The target is DNA polymerase III subunit epsilon from Alteromonadaceae.

Target sequence: MIDKIVRVFTTILRRPPPSAERFKNMFCSELPMLALDLELTDLNTKLAKVTSIGWVQGIGFDVDLSSAYYQVVRASGDLKQSPVIHGLVADEIAKGQHVKAQIAQLQQYAQSHVWVFHNAALDVAVLSKLWKLLELEPVTITTIDTMLLEVYVVEKKHGFVPNGEVTLGQSRGRYELASTPAHNSLDDALATLTLLFAQLYSLNKASKITLQGLGHTGAVRAYTLG

Starting binder sequence: GELEKYKEKIKELIEELIEMYEFAAMRIKKIFEVIARLLKMPDDDDSEETQRDLARLARLIEQAIGAMDIMADILAEIAEILKKMQ

Predicted complex (target, then binder):
Amino acid sequence: MIDKIVRVFTTILRRPPPSAERFKNMFCSELPMLALDLELTDLNTKLAKVTSIGWVQGIGFDVDLSSAYYQVVRASGDLKQSPVIHGLVADEIAKGQHVKAQIAQLQQYAQSHVWVFHNAALDVAVLSKLWKLLELEPVTITTIDTMLLEVYVVEKKHGFVPNGEVTLGQSRGRYELASTPAHNSLDDALATLTLLFAQLYSLNKASKITLQGLGHTGAVRAYTLG
Amino acid sequence: GELEKYKEKIKELIEELIEMYEFAAMRIKKIFEVIARLLKMPDDDDSEETQRDLARLARLIEQAIGAMDIMADILAEIAEILKKMQ
Repeated sequence: MIDKIVRVFTTILRRPPPSAERFKNMFCSELPMLALDLELTDLNTKLAKVTSIGWVQGIGFDVDLSSAYYQVVRASGDLKQSPVIHGLVADEIAKGQHVKAQIAQLQQYAQSHVWVFHNAALDVAVLSKLWKLLELEPVTITTIDTMLLEVYVVEKKHGFVPNGEVTLGQSRGRYELASTPAHNSLDDALATLTLLFAQLYSLNKASKITLQGLGHTGAVRAYTLG
Repeated sequence: GELEKYKEKIKELIEELIEMYEFAAMRIKKIFEVIARLLKMPDDDDSEETQRDLARLARLIEQAIGAMDIMADILAEIAEILKKMQ
């Protein structure tokens, strides 16, 4: 137990400052944002493989639908049933190149955009693993987590957060946003971005909140990928 | 004119500083309460309850740090206004 508690403290204290210097004093309405969602085969980051990636950009509380991106990442064929696994290098290369192409596109946004997730921890851990596997130069991203922002809002209002009250759908419901009936990674990324816009408007109708000014919510974090 | 505007701004910033301090102090109190609860659990406990408490602990620590960073920014802004009043 003590080791688990110490790990929580050391993990937080080793993170870079939550707001990159260039974003710290910008109003959230001025931030270039990239909302992301991953579909995964497992909740365990050691076992999880990406099955699809979705993202969409926004700024000024406007969504740029022309930036919308969705890609199914196919798992390799049934290589475990092959008696000569080394002879199937072509399938492994094709899978690696497919994932590599999408990670290369994400690299462009790492320092230019604030990344937006609903419950970032799992997705960021998987992205960091991919960064290491592809031997990419480490990069620090700035994130806003809409789930953690909603926890802050609900806990401030009610003194506690009931289990299950901060899912993407439940959170959107509090702001009277339309329900999203299908789980597609692009649909979820879009739903996350529009949720963030509603949360920011609710916190300050003039939309004059700087990124640093969100720091006490616990929703703004920096992660090193790779 | 300008001097009274500076004084009003400083009063505003002091009120914000006090509110943020009270927020931070409450988070620190809750951190100790969560740690105390976790230390009563078995050393190898991996229950969902323990995982939720560890996640809550992380969240409280982040909120406290963010609040203290905002307090430091408020103090820096007060100092800049005081320099302008010289």

Every structure and every change in binding described here comes from computational prediction, and none has been measured.

The first mutant changes the binder's Leu54 to Ile, Arg56 to Glu and Ile61 to Val, and predicted affinity is essentially unchanged. All three sit in the binder's second helix. Ile54 keeps the target's Lys4 but releases Val8, while Val61 covers the target's Phe9 and Ile12 as isoleucine did. Reversing the charge at 56 removes a salt bridge to the target's Glu155, but the binder's Lys30 picks one up, which may compensate. The starting design remains the current lead.

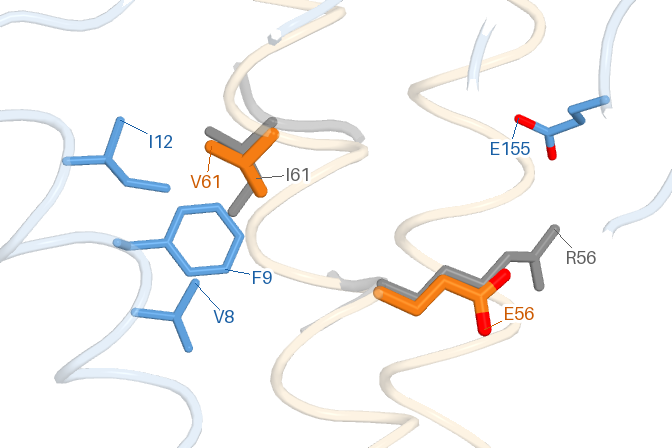
Ile61 to Val and Arg56 to Glu near the target's Val8, Phe9, Ile12 and Glu155, with old side chains gray, new ones orange and target residues blue. Dashes in these pictures mark polar contacts in a single prediction; a bond that most other predictions lack is treated as absent in the text.

With Phe23 to Leu, Met41 to Gln and Gln63 to Glu, predicted affinity decreases sharply. In the first helix, Phe23 lay against the target's Tyr152 and His216, and the smaller leucine reaches only the histidine. Gln41, in the connecting loop, largely lets go of the target's Met1. Glu63 loses a hydrogen bond to the backbone of the target's Thr217 and puts a negative charge near Glu155. Any of these could contribute, and all are discarded.

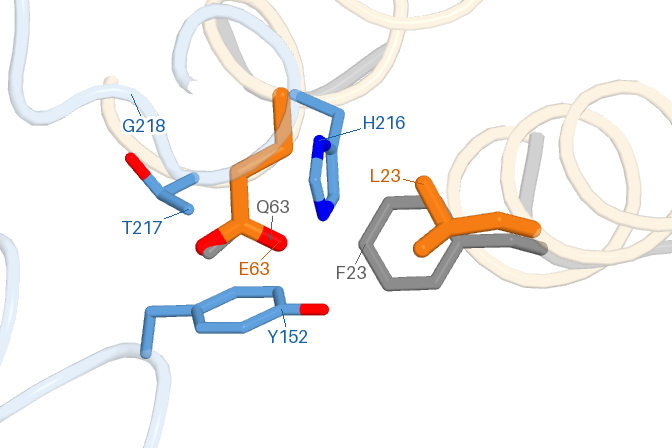
Gln63 to Glu and Phe23 to Leu, with the target's Tyr152, His216, Thr217 and Gly218.

Leu39 to Phe together with Asp69 to Gly leaves predicted affinity about level. The larger ring at 39 keeps the target's Ile5 and extends to Ile2, while Gly69 only grazes the target's Gln212, as aspartate did. The added nonpolar contact brings no evident benefit in this pairing, so the current lead stands.

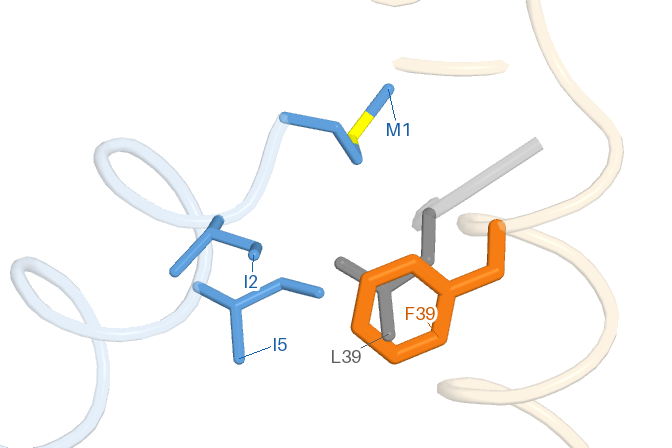
Leu39 to Phe beside the target's Met1, Ile2 and Ile5.

Next come Leu39 to His, Asp43 to Glu and Leu57 to Met, and predicted affinity holds steady. His39 slips off the target's Ile5, whereas the flexible Met57 spreads from the target's Val8 onto Ile5 and Phe9, so loss and gain may cancel. Loop residue 43 keeps its hydrogen bond to the target's Met1, as one would expect for a bond between backbones. None of these is kept.

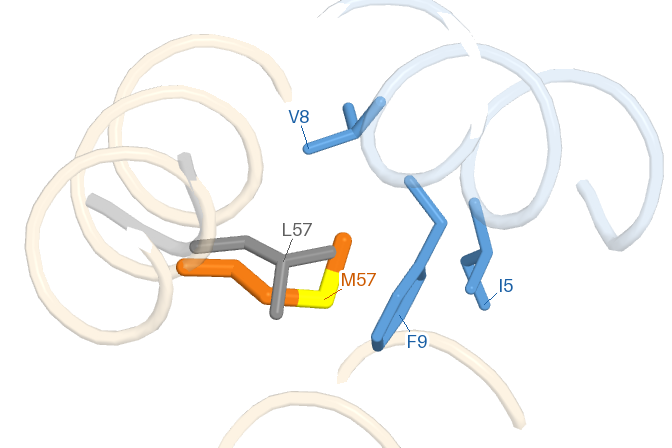
Leu57 to Met with the target's Ile5, Val8 and Phe9.

When Glu62 to Val is paired with Asp69 to Pro, predicted affinity increases. Glu62 formed salt bridges with the target's Arg15 and Arg221. Valine gives these up, stays against Ile12 and Arg221, and adds Gly218. Pro69 settles against the target's Gln212, which aspartate scarcely reached. Elsewhere, the binder's Arg27 replaces Arg56 as a partner of the target's Glu155, and the binder's Asp73 loses its salt bridge to the target's Lys24. Closer packing may outweigh the lost charge pairs, although neither mutation can be credited alone. This mutant becomes the current lead.

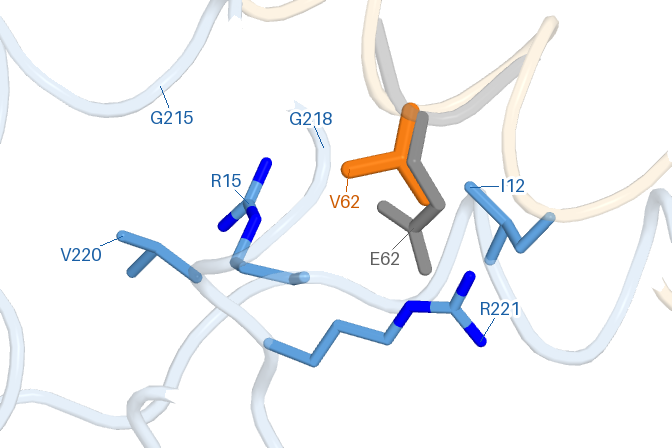
Glu62 to Val among the target's Ile12, Arg15, Gly215, Gly218, Val220 and Arg221.

On that background, Arg59 to Ala, Ile61 to Val and Ile70 to Tyr decrease predicted affinity. Arg59, in the second helix, rested on the target's Val151 and paired with Glu155, and alanine can do neither. Val61 and Tyr70 keep their predecessors' partners, the latter the target's Gly213 and His216, but the binder's Phe23 loses His216. Since Val61 was tolerated earlier, the missing arginine or the bulky tyrosine is the likelier cause. The mutant is dropped.

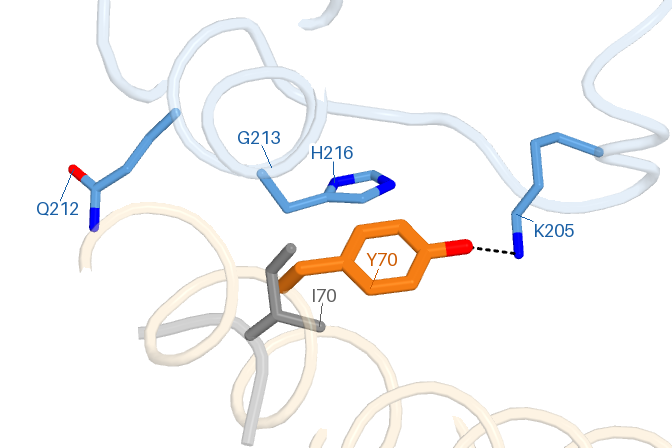
Ile70 to Tyr near the target's Lys205, Gln212, Gly213 and His216.

Ile61 to Gln with Ala67 to Ile produces a large decrease in predicted affinity. Gln61 still lies on the target's Phe9 and Ile12 and adds a hydrogen bond to the Phe9 backbone, while Ile67 presses on the target's His216, which alanine hardly met. These added contacts do not explain the loss. Burying an amide or crowding the histidine could be costly, and neither mutation is retained.

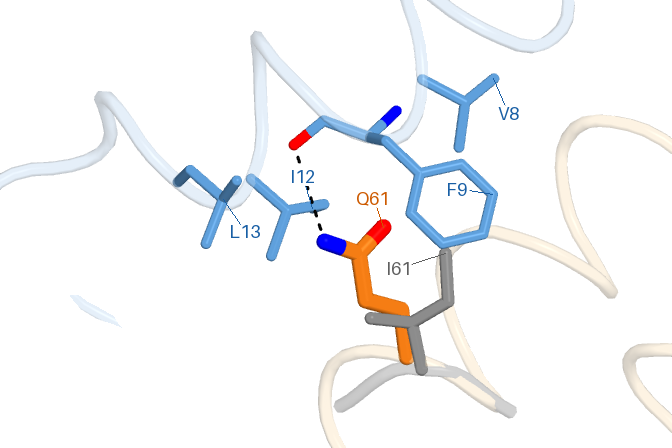
Ile61 to Gln against the target's Val8, Phe9, Ile12 and Leu13.

Combining Ile61 to Thr, Val62 to Asp and Ile70 to Val makes little difference to predicted affinity. Threonine, branched like isoleucine, keeps the target's Phe9 and Ile12. Asp62 restores the salt bridges to the target's Arg15 and Arg221, and the shorter Val70 holds the target's Gly213 but not His216. Position 62 thus seems able to use either an acid or a small nonpolar group. The current lead is unchanged.

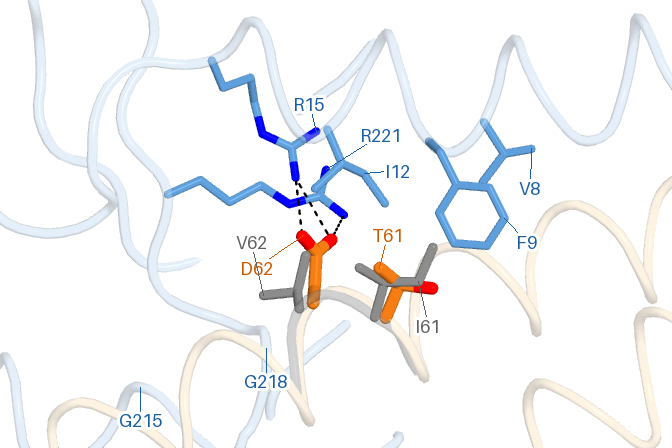
Val62 to Asp and Ile61 to Thr, with the target's Val8, Phe9, Ile12, Arg15, Gly215, Gly218 and Arg221.

Phe23 to Leu returns alongside Leu57 to Lys, and predicted affinity decreases steeply. No reliable binding arrangement emerges, so only the old contacts can guide us. The pair removes the ring that met the target's Tyr152 and His216 and puts a charge where leucine touched the target's nonpolar Val8. Both are plausible liabilities, and both are set aside.

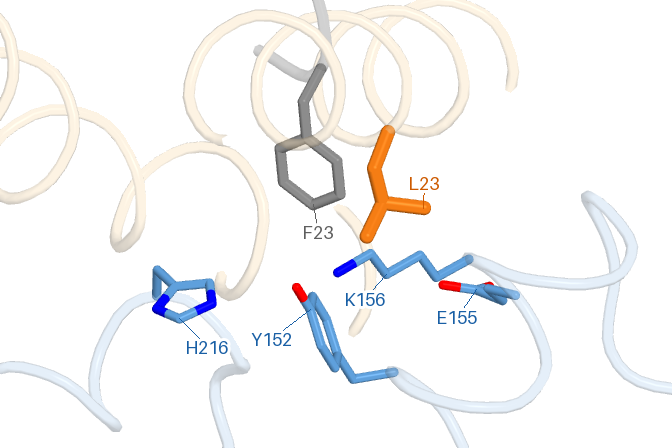
Phe23 to Leu with the target's Tyr152, Glu155, Lys156 and His216.

For Met20 to Asn plus Arg59 to Glu, the decrease in predicted affinity is large. The binder's placement is again uncertain. Met20 had reached from the first helix to the target's His216, and asparagine is shorter and more polar. Glu59 would face the target's Glu155 with a like charge where arginine made a salt bridge. Either could be responsible, and the current lead stays.

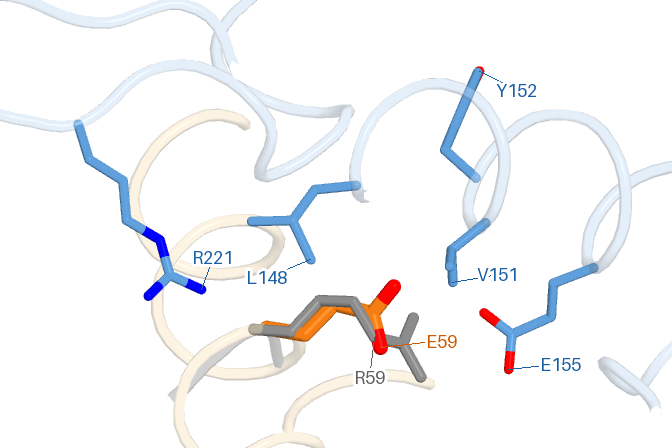
Arg59 to Glu, overlaid on the earlier design's pose, near the target's Leu148, Val151, Tyr152, Glu155 and Arg221.

Leu57 to Phe and Ile61 to Tyr leave predicted affinity much as it was. Phe57 extends from the target's Val8 to Ile5 and Phe9, and Tyr61 adds the target's Leu13 to Phe9 and Ile12. This hydrophobic face of the target's N-terminal helix apparently has room for rings but does not reward the extra coverage. Neither is adopted.

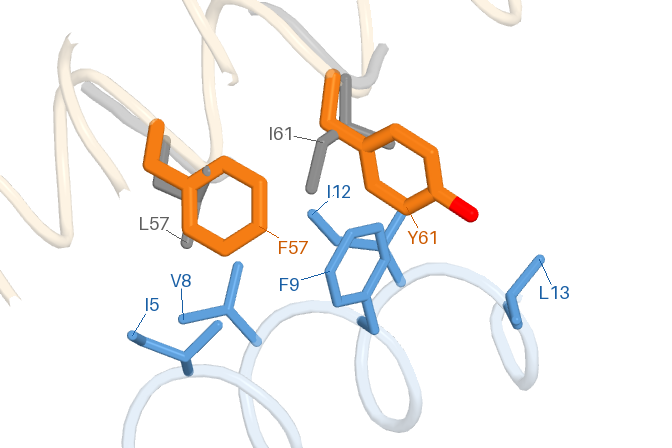
Ile61 to Tyr and Leu57 to Phe along the target's Ile5, Val8, Phe9, Ile12 and Leu13.

After Ile61 to Leu and Gln63 to Glu, predicted affinity shows no clear change. Leucine preserves the packing on the target's Phe9 and Ile12. Glu63 again loses the hydrogen bond to the target's Thr217 and sits near Glu155, keeping only its contact with His216. Its tolerance here suggests that the earlier large loss involving Glu63 owed more to Leu23 or Gln41, although the background differs. The current lead is retained.

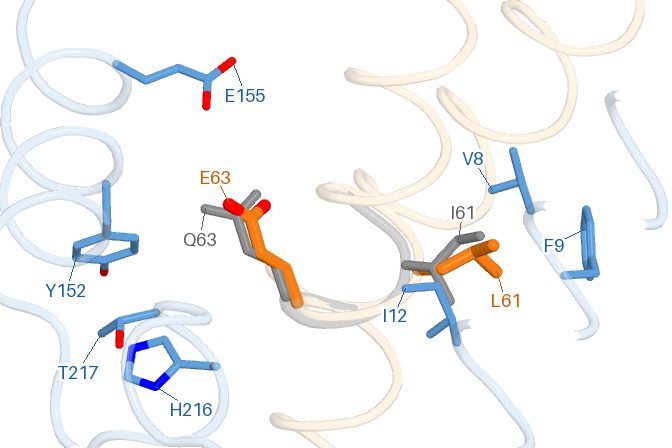
Gln63 to Glu and Ile61 to Leu, with the target's Val8, Phe9, Ile12, Tyr152, Glu155, His216 and Thr217.

A mutant carrying Asp46 to Glu, Thr50 to Tyr and Ile61 to Met has roughly the same predicted affinity as the current lead. Glu46 loses the loop's salt bridge to the target's Lys4, but the binder's Asp45 takes it over. Tyr50 touches that lysine as well as the target's Met1, and Met61 stretches to the target's Leu13. The acidic loop appears able to swap partners at little cost. These mutations are not carried forward.

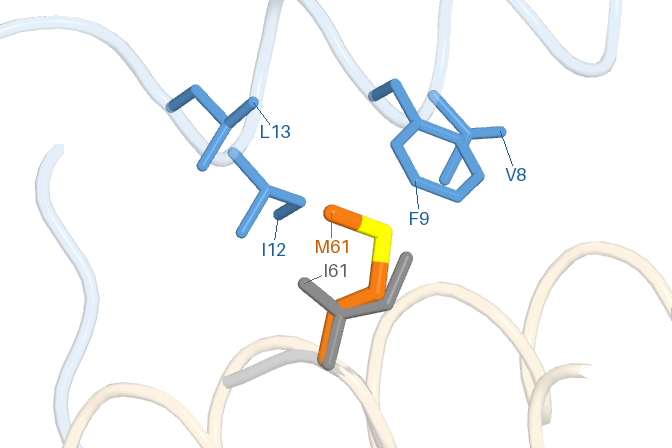
Ile61 to Met beside the target's Val8, Phe9, Ile12 and Leu13.

Predicted affinity decreases greatly with Leu57 to Tyr and Arg59 to Ala. The complex cannot be modelled with confidence. Alanine again removes the side chain that engaged the target's Val151 and Glu155. Because phenylalanine was tolerated at 57, ring size alone is an unlikely culprit, though tyrosine's hydroxyl may suit the surface around the target's Val8 poorly. The pair is rejected.

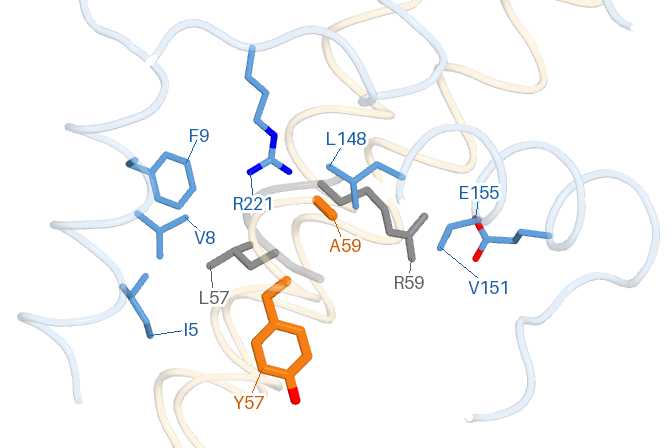
Arg59 to Ala and Leu57 to Tyr, overlaid on the earlier design's pose, with the target's Ile5, Val8, Phe9, Leu148, Val151, Glu155 and Arg221.

Changing Leu38 to Tyr and Ile70 to Val has no appreciable effect on predicted affinity. Tyr38 covers the target's Met1 and Ile5 as leucine did, while the binder's Leu39 shifts from the target's Ile5 to Ile2. Val70 once more keeps the target's Gly213 and gives up His216, suggesting that position 70 need not touch the histidine. The current lead remains in place.

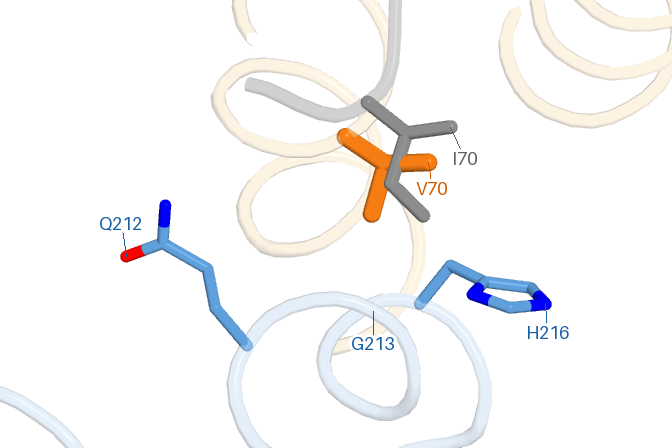
Ile70 to Val near the target's Gln212, Gly213 and His216.

Met20 to Asn, Asp45 to Phe and Arg59 to Asn together decrease predicted affinity by a wide margin. Asn20 no longer holds the target's His216. Phe45 loses the backbone hydrogen bond to the target's Lys4, and the binder's Asp43 loses its bond to the target's Met1. Asn59 trades the target's Val151 and Glu155 for a hydrogen bond to Arg221. With several regions disturbed, no single cause can be assigned, and the mutant is abandoned.

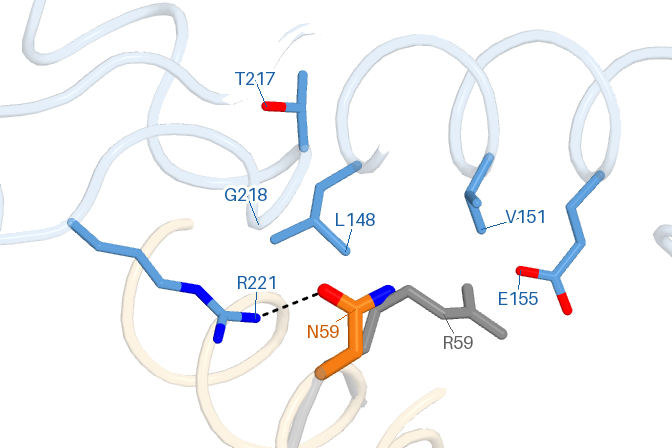
Arg59 to Asn among the target's Leu148, Val151, Glu155, Thr217, Gly218 and Arg221.

With Met20 to Gln, Pro42 to Val and Gly66 to Lys, there is a marked decrease in predicted affinity. The binder finds no well-defined position. Gln20 makes a contact with the target's His216 more polar, and Val42 may loosen the loop near the target's Met1. Gly66 lay just off the target's Gln212, Gly215 and His216, where a long lysine may not fit. These explanations are tentative, and none of the mutations is kept.

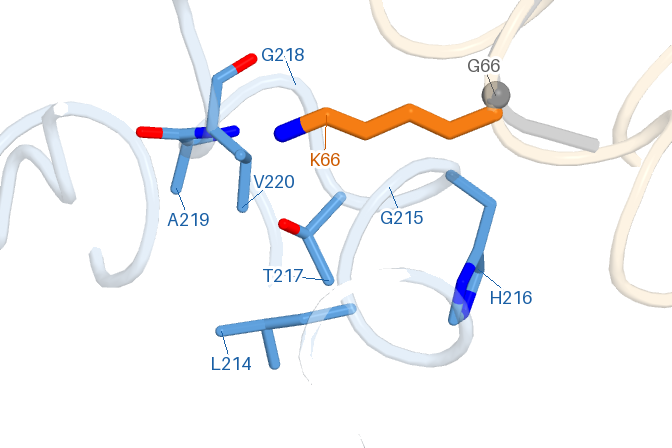
Gly66 to Lys, overlaid on the earlier design's pose, beside the target's stretch from Leu214 to Val220.

Arg27 to Lys, Arg56 to Tyr and Ile61 to Thr increase predicted affinity. Lys27 preserves the salt bridge to the target's Glu155, and Tyr56 brushes that residue where Arg56 had no stable partner. Thr61 keeps the target's Phe9 and Ile12. Nearby, the binder's Leu54 gains the target's Val8, while Val62 loses the target's Gly218. These small shifts do not clearly explain the improvement, and Thr61 was also part of a neutral mutant. All three are carried forward.

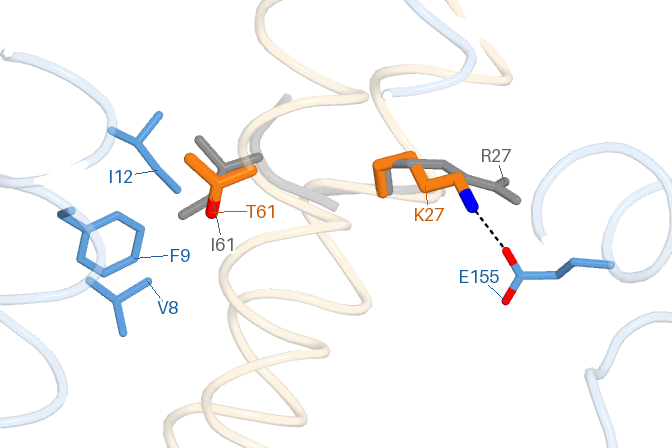
Ile61 to Thr and Arg27 to Lys, with the target's Val8, Phe9, Ile12 and Glu155.

This mutant is the best design overall, with a confidently modelled interface and a large increase in predicted affinity over the start. It carries Arg27 to Lys, Arg56 to Tyr, Ile61 to Thr, Glu62 to Val and Asp69 to Pro.

Final binder sequence: GELEKYKEKIKELIEELIEMYEFAAMKIKKIFEVIARLLKMPDDDDSEETQRDLAYLARLTVQAIGAMPIMADILAEIAEILKKMQ

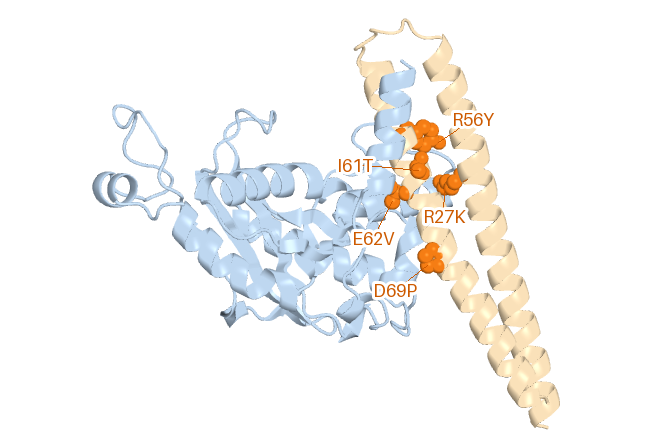
The whole final complex, with the target pale blue, the binder pale orange and side chains that differ from the start as orange spheres.

The predictions favor a binder that covers the target's N-terminal helix, from Met1 through Ile5, Val8 and Phe9 to Ile12, with mostly nonpolar side chains. Binder positions 31, 35, 38, 39, 54, 57 and 61 supply these, and the acidic loop holds the target's Lys4. Extra bulk brings no clear gain. Position 57 accepts Leu, Met or Phe, and position 61 accepts Thr and a range of hydrophobic residues.

Around the target's Tyr152 and His216, the predictions favor keeping the binder's Met20 and the aromatic Phe23. At the target's Glu155 they favor positive charge, from Arg59 and a basic residue at 27. Every mutant that replaced Met20, Phe23 or Arg59 lost predicted affinity, although always in company with other mutations. Val62 with Pro69 is a favored pair, with Asp also tolerated at 62, and Ile or Val suits position 70.

The changes to avoid, with the same caveat about combinations, are polar amides at 20, a smaller residue at 23, loss or reversal of the charge at 59, Lys or Tyr at 57, Gln at 61, and added bulk at 66, 67 or 70, close to the target's His216.